Researcher: Which surface of the target, an RQC domain protein from Bacillota, does this nanobody cover? The target chain reads: MSRRVNRIPVVLDTGNVKELFPEDIKMILRAADMCIMKAARNMLAKILKGSKDKKVLELKLDECPAYGYYHNMKLADIMHYIDWMIDEDYLRIEYEGRLPLLVFSDEGWAIEKETFAQELYQQFCLDVKENNPRVIHKLIKVNRKVILRILDIIEEEGNKEFIPCLEAYKKIETKRIGRRIIEVEKTIKDKV
The starting binder reads: QVQLVESGGGSVQAGGSLRLSCAASGSTSSIEYMAWFRQAPGKGREGVAVIGSSTYYADAVKGRFTISQDNAKNTLYLQMNSLKPEDTAMYYCAAALSPLSPDKLFRSHRYLYWGQGTQVTVSS

Structure prediction before any mutation:
């Protein structure tokens, strides 16, 4: 006889939340990126609370920019916000065995991809001014779709200080990202 | 980072026209929808018009208002004709980064970038 998986139930409770501000949505998604296909809602709430729970610290989740964003709120109220995000389809639940894990919706990912790309772009603007070679080391660790978005931002902003970094980076990238780097360099070199 | 700056508001008499502009700057290529919202004193923010691959209008403004954009200038417009006193509100430009189903297009929390607003006053 096959063994049934006893799924941990998820019952959403949004409390009295009617809508969240855009900054709240961005920051909840920024923290949720640490949890995707790894953890349930409780871990996300702990990150946002700024919990010093052993697992939070062992996994270095306290390094998330959204860590402690809701440090002055009760965990129960943070859970209402998270459940509102799920009810509004910014986040979804997918089961891995019995565990109800967080995933992005398409809308949630579009927001987080942009938020993270902008965060990294601002950091890299400082690094390229200093000719810091760490930009390439940071880039190769980043999700490929976020890298492509960062390249779009460089192109739109026209920041020529990136040219030496882009020249070096294209030597180790191929295919789509390599082609995109070539296009970006051409565009920003042609700008006044 | 997307910055939105509205202009073109002012006072007009009922039946008059105004054209609002919204200049978008920064990293605009991620924008899926742009919209005009409005907020009258003591009321919630309500959707007026949305533009993406198509245009959408609130019932109260259909046939009187036209949303358009000039992608070369990164500028959104709202042409407002046949203005009524009930059109008096602060008008906001907004942008959404995400694909939205039609039933969400007028939901203000789906728009994550906002301008500061421009006042439109229509006297009788």
């Amino acid at each position: 006889m096959s063994r049934r998986v006893n799924r941990i139930p998820v019952v959403l409770d949004t409390g009295n939340v009617k809508e969240l501000f855009p900054e709240d949505i961005k920051m909840i998604l920024r923290a949720a990126d640490m949890c995707i296909m790894k953890a349930a809602r409780n871990m996300l709430a702990k990150i946002l609370k700024g919990s010093k729970d052993k697992k939070v610290l062992e996994l270095k989740l306290d390094e998330c920019p959204a860590y402690g964003y809701y440090h002055n709120m009760k965990l129960a109220d943070i859970m209402h916000y998270i459940d509102w995000m799920i009810d509004e389809d910014y986040l979804r639940i997918e089961y891995e065995g019995r565990l109800p894990l967080l995933v992005f919706s398409d809308e949630g990912w579009a927001i987080e991809k942009e938020t993270f790309a902008q965060e990294l772009y601002q950091q890299f603007c400082l690094d390229v001014k200093e000719n810091n070679p760490r930009v390439i080391h940071k880039l190769i660790k980043v999700n490929r779709k976020v890298i492509l978005r960062i390249l779009d931002i460089i192109e739109e902003e026209g920041n020529k200080e990136f040219i030496p970094c882009l020249e070096a980076y294209k030597k180790i990238e191929t295919k789509r990202i390599g082609r995109r780097i070539i296009e970006v360099e051409k565009t920003i070199k042609d700008k006044v | 980072q997307v910055q939105l700056v509205e202009s073109g508001g002012g006072s007009v008499q009922a039946g008059g026209s105004l054209r609002l502009s919204c200049a978008a700057s920064g990293s605009t290529s991620s924008i899926e929808y742009m919209a005009w919202f409005r907020q009258a004193p003591g009321k919630g923010r309500e959707g007026v018009a949305v533009i993406g691959s198509s245009t959408y209008y609130a019932d109260a403004v259909k046939g009187r208002f036209t949303i358009s954009q000039d992608n070369a200038k990164n500028t959104l417009y709202l042409q407002m004709n046949s203005l009524k006193p009930e059109d008096t509100a602060m008008y906001y430009c907004a942008a959404a980064l995400s694909p939205l189903s039609p039933d969400k297009l007028f939901r203000s929390h789906r728009y994550l970038y906002w301008g500061q607003g421009t006042q439109v006053t229509v006297s009788s």

Modeller: Mostly the faces of several helices, plus two short loops. One stretch of the target is rich in acid: Glu88, Asp89, Glu107 and Glu114. Near it lie greasy and aromatic residues: Pro22, Ile25, Trp84, Tyr90, Ala110 and Ile111. Further along, Gln118, Arg149, Ile153, Glu156 and Glu157 make a more polar area. The binder's CDR3 loop covers the first two regions, while its CDR1 loop and its first residue, Gln1, cover the third. Nothing here has been tested in a laboratory: the structures and the effects on binding are all a model's predictions.

Researcher: The starting design is the first incumbent. Take three CDR3 edits together: leucine 100 to phenylalanine, arginine 107 to phenylalanine and serine 108 to glycine. True or false: this candidate binds the target less tightly than the incumbent?

Modeller: True, and by a wide margin, the model predicts. The incumbent stays. The binder's Arg107 forms a salt bridge with the target's Glu88, and Phe107 has no lasting contact. Residue 100 only grazes Glu107 before and after, and Gly108 loses a slight touch on Glu19. The lost charge pairing is the most visible change, but three edits came together, so the blame can't be assigned.

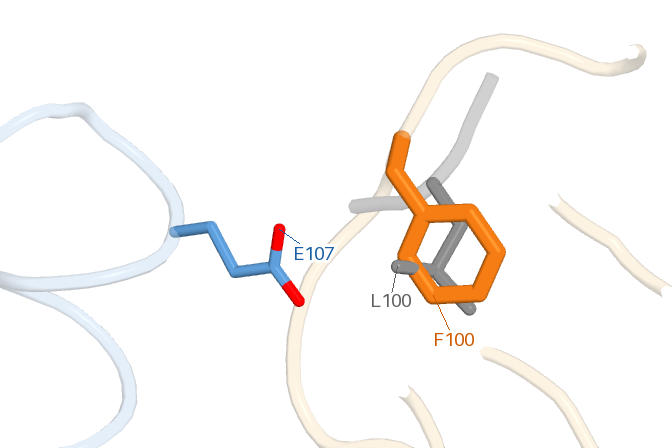
Leucine 100 to phenylalanine beside the target's Glu107, with the old side chain gray, the new one orange and the target's residue blue. Here and below, any dashes link polar atoms that lie close in one sampled model; the discussion ignores those that don't recur across predictions.

Researcher: Next, serine 98 to methionine with arginine 110 to lysine, both in CDR3. Would these edits cost the binder some of its binding?

Modeller: Yes, a large predicted loss, so the incumbent stays. Ser98 sits against the target's Glu107. Arg110 does much more: it forms salt bridges with Glu88 and Glu107, hydrogen-bonds to the backbone of Glu88 and lies against Tyr90. The model can't place the edited binder reliably, so there are no new contacts to compare. Lysine keeps the positive charge, so charge alone doesn't account for the drop.

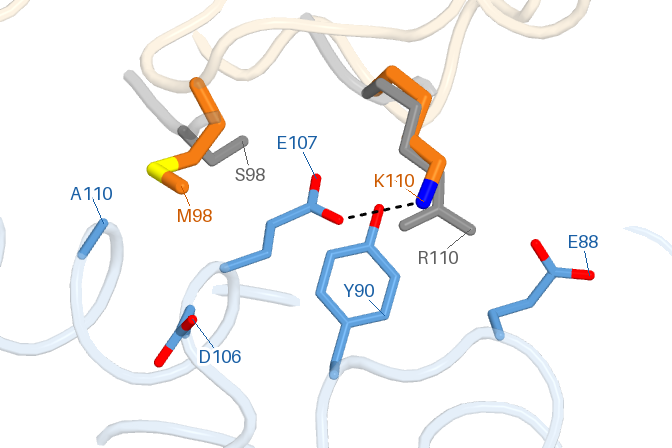
Serine 98 to methionine and arginine 110 to lysine, near the target's Glu88, Tyr90, Asp106, Glu107 and Ala110.

Researcher: Now threonine 28 to isoleucine and serine 30 to alanine in CDR1, plus arginine 107 to glutamine in CDR3. What's the binding outcome?

Modeller: An improvement, by prediction, and this candidate becomes the incumbent. Residue 28 goes from a light touch on the target's Glu156 to a hydrogen bond made by its own backbone. Ala30 keeps the slight contacts Ser30 had with Glu114 and Arg149. Gln107 gives up the salt bridge and only brushes Glu88, while the binder's Tyr113 gains a hydrogen bond to Glu114. The salt bridge at 107 therefore seems dispensable in this setting, perhaps because Arg110 still pairs with Glu88.

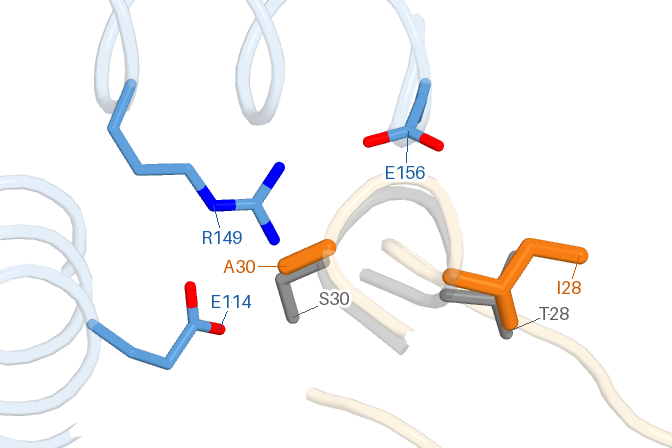
Threonine 28 to isoleucine and serine 30 to alanine, near the target's Glu114, Arg149 and Glu156.

Researcher: On that background, leucine 100 to tyrosine and leucine 112 to tryptophan, both in CDR3. True or false: the candidate binds less tightly than the incumbent?

Modeller: True; it is predicted to bind far less tightly, and the incumbent stays. Leu100 rests on the target's Glu107 and Leu112 on Lys26. With both edits, the model finds no pose it trusts. Tryptophan is much bulkier than leucine and may not fit at 112, though the pair doesn't separate the two effects.

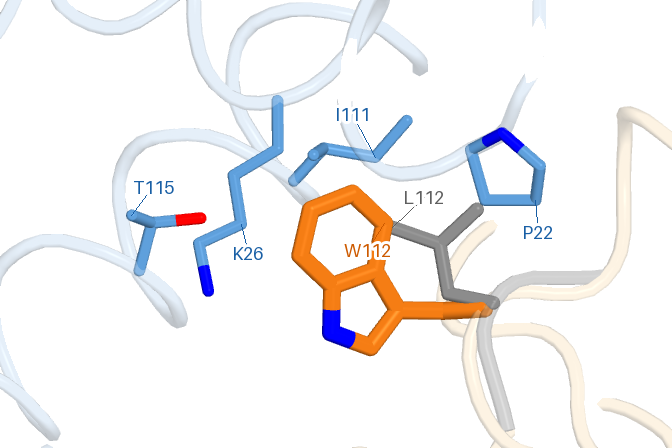
Leucine 112 to tryptophan, near the target's Pro22, Lys26, Ile111 and Thr115.

Researcher: Alanine 30 to glycine in CDR1, with glutamine 107 to leucine in CDR3. True or false: these edits cost the binder some binding?

Modeller: True, a large loss is predicted, and neither edit is kept. Gly30 retains only a faint contact with the target's Arg149, and Leu107 no longer holds on to Glu88. Tyr113 loses its hydrogen bond to Glu114. Yet His109 gains a hydrogen bond to Glu88, and Arg110 and Leu112 pick up packing on Glu107 and Pro22. That mixed balance doesn't explain so large a drop.

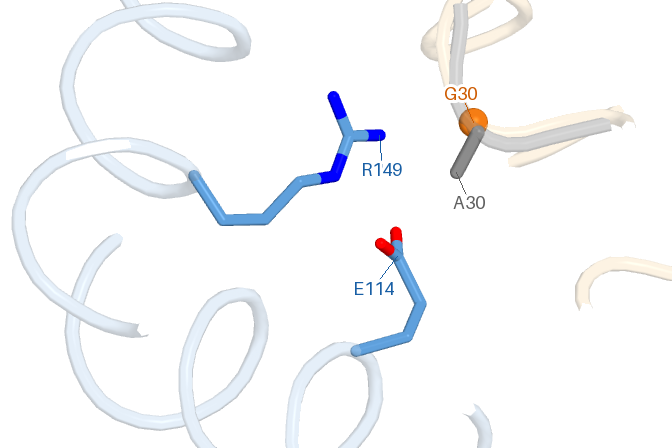
Alanine 30 to glycine, near the target's Glu114 and Arg149.

Researcher: What about serine 29 to asparagine in CDR1 with arginine 110 to threonine in CDR3?

Modeller: A large predicted reduction; the incumbent stands. Ser29 hydrogen-bonds to the target's Arg149 and Glu156 through its side chain, and to Glu156 again through its backbone. Arg110 still holds Glu88 and Glu107. The edited binder has no dependable pose. Threonine is uncharged and can't form those salt bridges, a likely part of the loss, but the change at 29 may share in it.

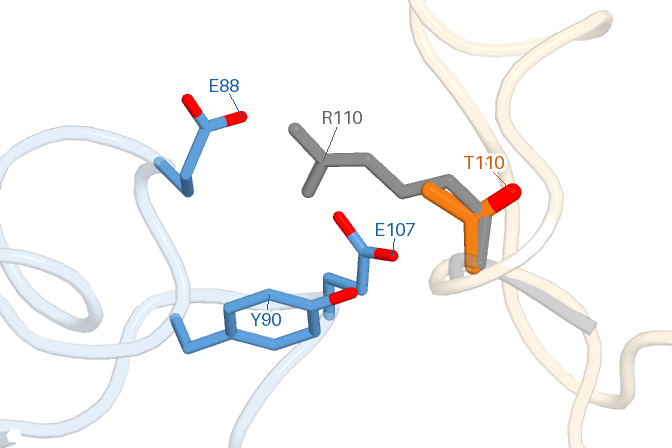
Arginine 110 to threonine, with the variant laid onto the earlier design's pose, near the target's Glu88, Tyr90 and Glu107.

Researcher: Same two positions, different residues: serine 29 to arginine and arginine 110 to serine. Does this candidate bind less tightly than the incumbent?

Modeller: It does, far less tightly by the model's estimate, so nothing carries forward. The contacts at stake are the same: Ser29 with the target's Arg149 and Glu156, Arg110 with its two glutamates. Again no pose is trustworthy. Serine at 110 is short and uncharged, so losing the salt bridges is again a plausible cause, with the effect of Arg29 left unresolved.

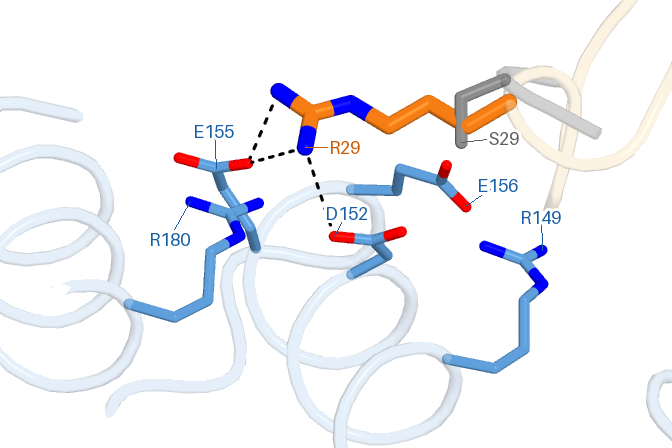
Serine 29 to arginine, near the target's Arg149, Asp152, Glu155, Glu156 and Arg180.

Researcher: Two more in CDR3: histidine 109 to isoleucine and tyrosine 111 to tryptophan. Is binding lost or retained?

Modeller: Lost, and heavily, in the prediction; the incumbent remains. His109 nestles among the target's Glu19, Ile25, Trp84 and Tyr90, and its backbone hydrogen-bonds to Tyr90. Tyr111 merely grazes Pro22. The model can't settle on a pose for the pair. Isoleucine lacks histidine's aromatic, polar ring, which may suit a pocket with Trp84 and Tyr90.

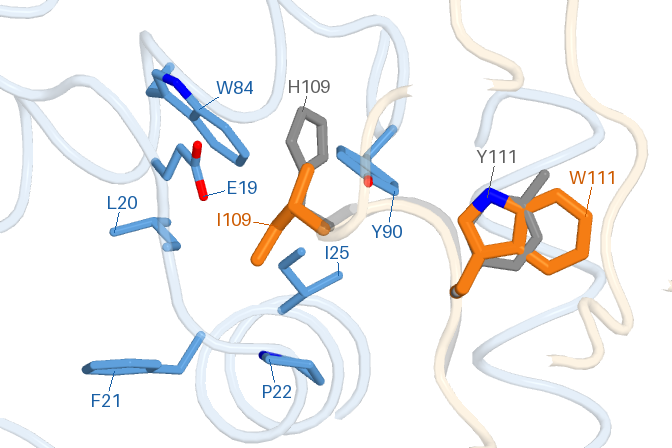
Histidine 109 to isoleucine and tyrosine 111 to tryptophan, near the target's Glu19, Leu20, Phe21, Pro22, Ile25, Trp84 and Tyr90.

Researcher: Proline 99 to lysine and lysine 104 to arginine, also in CDR3. What's the outcome?

Modeller: A predicted improvement, and both edits join the incumbent. Residue 99 has no lasting contact with the target either way. Residue 104 keeps its salt bridge with the target's Asp89, as expected when one positive side chain replaces another. The contacts are unchanged, so they don't show where the gain comes from.

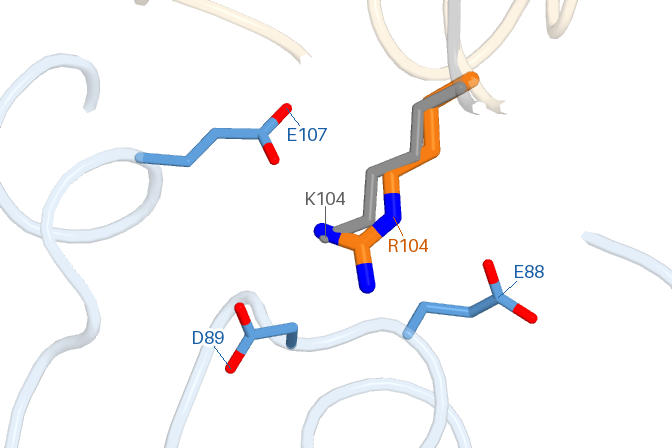
Lysine 104 to arginine, near the target's Glu88, Asp89 and Glu107.

Researcher: Tyrosine 33 to valine in CDR1 and leucine 112 to isoleucine in CDR3. True or false: this variant binds less tightly than the incumbent?

Modeller: False; it is predicted to bind more tightly, and it becomes the incumbent. Residue 33 doesn't touch the target before or after. Ile112 keeps Leu112's packing on the target's Lys26 and adds Ile111. Elsewhere, Ser27 gains a hydrogen bond to Glu157 and His109 packs on Ile25. Isoleucine is as greasy as leucine and similar in size, which probably suits this spot, though Val33 could contribute indirectly.

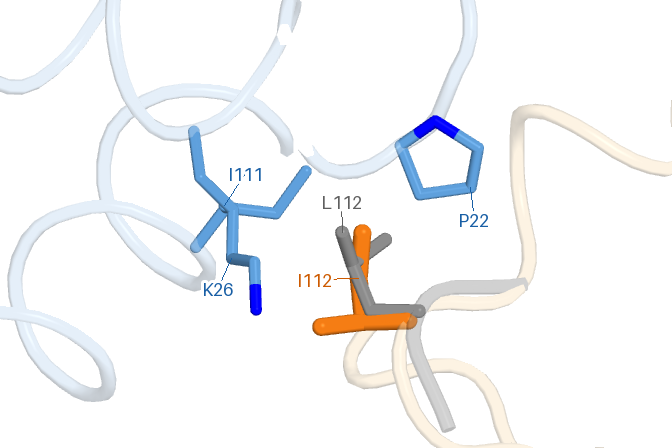
Leucine 112 to isoleucine, near the target's Pro22, Lys26 and Ile111.

Researcher: Serine 29 to valine in CDR1 with leucine 97 to glycine in CDR3. Do these edits cost binding?

Modeller: They do, severely, according to the model, and the incumbent holds. Val29 only skims the target's Arg149 and Glu156, where Ser29 hydrogen-bonds to both. Leu97 packs on Ala110, Ile111 and Glu114; Gly97 scarcely reaches Ala110. Gln1 and Ser27 also lose backbone hydrogen bonds, to Glu157 and Arg149. Neither new residue has a side chain able to replace what was there, which probably explains much of the loss.

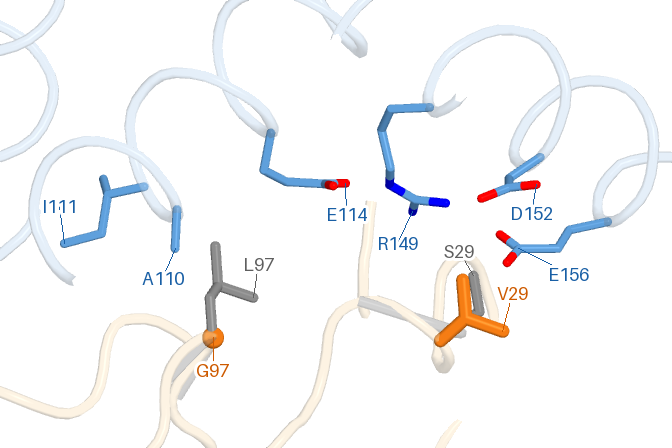
Serine 29 to valine and leucine 97 to glycine, near the target's Ala110, Ile111, Glu114, Arg149, Asp152 and Glu156.

Researcher: Serine 27 to isoleucine in CDR1, with leucine 100 to tyrosine and tyrosine 111 to alanine in CDR3. What's the effect?

Modeller: A reduction, in the prediction, so the incumbent stays. Ser27 hydrogen-bonds to the target's Gln118 and Glu157, and its backbone to Arg149 and Glu157. Ile27 swaps all of that for packing on Gln118, Tyr121, Ile153 and Glu157. Tyr100 packs more firmly on Glu107, Ala111 still just touches Pro22, and Tyr113 loses its hydrogen bond to Glu114. Isoleucine's side chain can't hydrogen-bond, a probable handicap in this polar area, but three edits are mixed here.

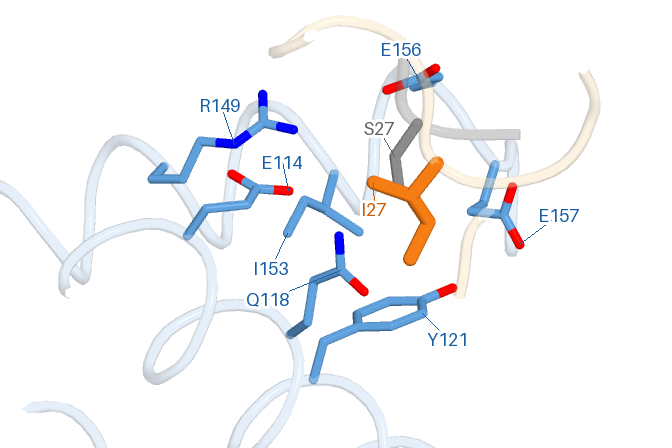
Serine 27 to isoleucine, near the target's Glu114, Gln118, Tyr121, Arg149, Ile153, Glu156 and Glu157.

Researcher: Leucine 97 to glycine again, now with serine 98 to alanine. True or false: the candidate binds less tightly than the incumbent?

Modeller: True, it is predicted to bind less tightly, and the incumbent is unchanged. Gly97 again gives up Leu97's packing on the target's Ala110, Ile111 and Glu114, while Ala98 still rests on Glu107 as Ser98 does. Gln1 loses its backbone hydrogen bonds to Gln118 and Glu157. The missing greasy side chain at 97 is the likelier cause, though the pair doesn't prove it.

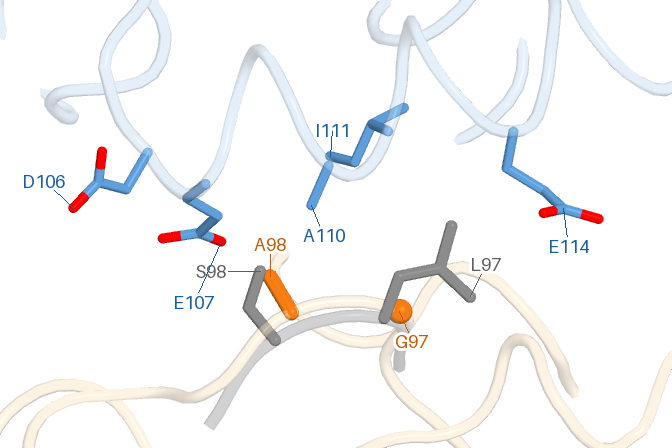
Leucine 97 to glycine and serine 98 to alanine, near the target's Asp106, Glu107, Ala110, Ile111 and Glu114.

Researcher: Arginine 110 to lysine returns, with tyrosine 111 to histidine. Is any binding lost?

Modeller: A great deal, the model predicts; the incumbent stays. This time there is a pose to read. Lys110 keeps its salt bridge with the target's Glu107 and its hydrogen bond to the backbone of Glu88, but drops the salt bridge with Glu88. His111 touches Pro22 as lightly as Tyr111. Arg104 also loses its salt bridge with Asp89. Arginine's broader charged group may serve two glutamates better than lysine's single amine.

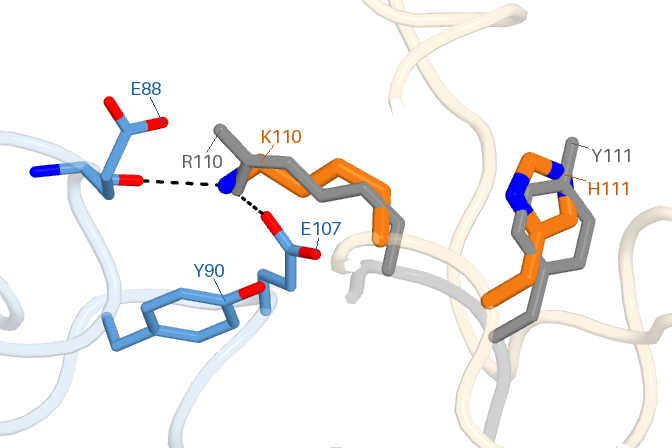
Arginine 110 to lysine and tyrosine 111 to histidine, near the target's Glu88, Tyr90 and Glu107.

Researcher: And arginine 110 to lysine with serine 108 to glycine?

Modeller: Another large predicted reduction, and neither edit is adopted. Here Lys110 keeps every type of contact Arg110 had with the target's Glu88, Tyr90 and Glu107. Gly108, with no side chain to offer, loses Ser108's hydrogen bond to Glu19. Arg104 switches its salt bridge from Asp89 to Glu88. These shifts look too modest to explain the size of the drop.

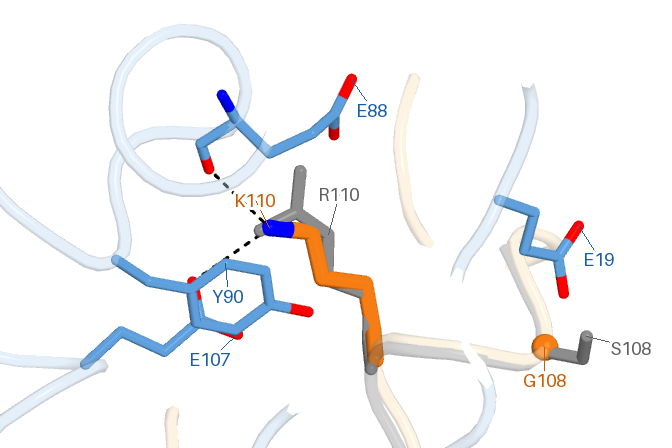
Serine 108 to glycine and arginine 110 to lysine, near the target's Glu19, Glu88, Tyr90 and Glu107.

Researcher: Glycine 26 to lysine and serine 27 to leucine in CDR1, with leucine 100 to arginine in CDR3. True or false: it binds less tightly than the incumbent?

Modeller: True, far less tightly by prediction, and the incumbent stays. Lys26 gains a salt bridge with the target's Glu157, and Arg100 gains two, with Asp89 and Glu107. Against that, Leu27 barely meets Glu156, all of Ser27's hydrogen bonds vanish, Gln1 loses both of its own, and Arg104 lets go of Asp89. The new charge pairs apparently don't repay those losses.

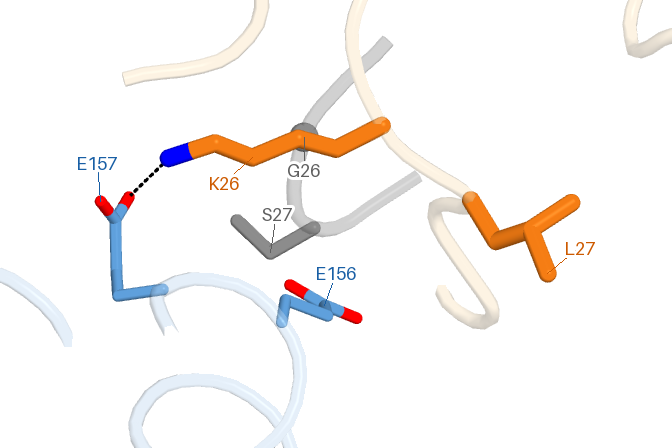
Glycine 26 to lysine and serine 27 to leucine, with the old binder laid onto the new pose, near the target's Glu156 and Glu157.

Researcher: Which design stands at the end?

Modeller: The one carrying isoleucine 28, alanine 30, valine 33, lysine 99, arginine 104, glutamine 107 and isoleucine 112. It is predicted to bind far more tightly than the starting design, and its modelled interface is confident. Its sequence is: QVQLVESGGGSVQAGGSLRLSCAASGSISAIEVMAWFRQAPGKGREGVAVIGSSTYYADAVKGRFTISQDNAKNTLYLQMNSLKPEDTAMYYCAAALSKLSPDRLFQSHRYIYWGQGTQVTVSS

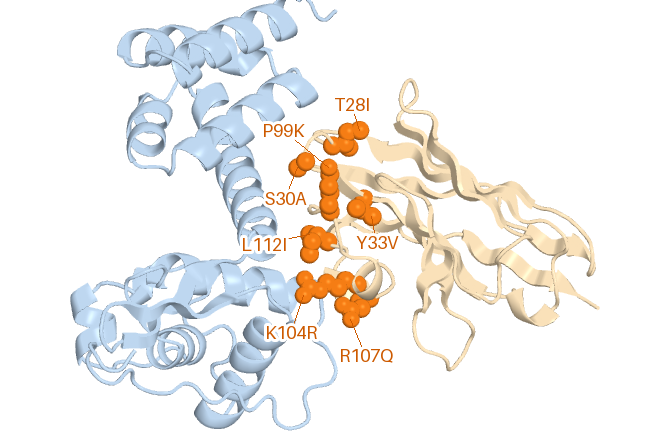
The whole final complex, with the target pale blue, the binder pale orange and the side chains that differ from the start shown as orange spheres.

Researcher: So what does this target want from a binder?

Modeller: The predictions favor arginine at 110, facing Glu88 and Glu107; lysine, threonine and serine there all appear in much weaker candidates, always with a partner edit. They favor a positive charge at 104 for Asp89, and histidine at 109 among Trp84, Tyr90 and Ile25, though its one replacement was also paired.

Greasy side chains of moderate size suit 97 and 112, over Ala110, Ile111 and Lys26. Glycine at 97 accompanies a loss both times, and tryptophan at 112 does so once. In CDR1, small polar serines at 27 and 29 suit the area around Gln118, Arg149, Glu156 and Glu157; every replacement tried at either sits in a weaker candidate.

Position 107 doesn't need its salt bridge: glutamine is accepted, while phenylalanine and leucine appear only in losing combinations. Glycine at 108 is also best avoided, with the same caution about partners. And extra charge pairs are no bargain if the CDR1 hydrogen bonds are lost along the way.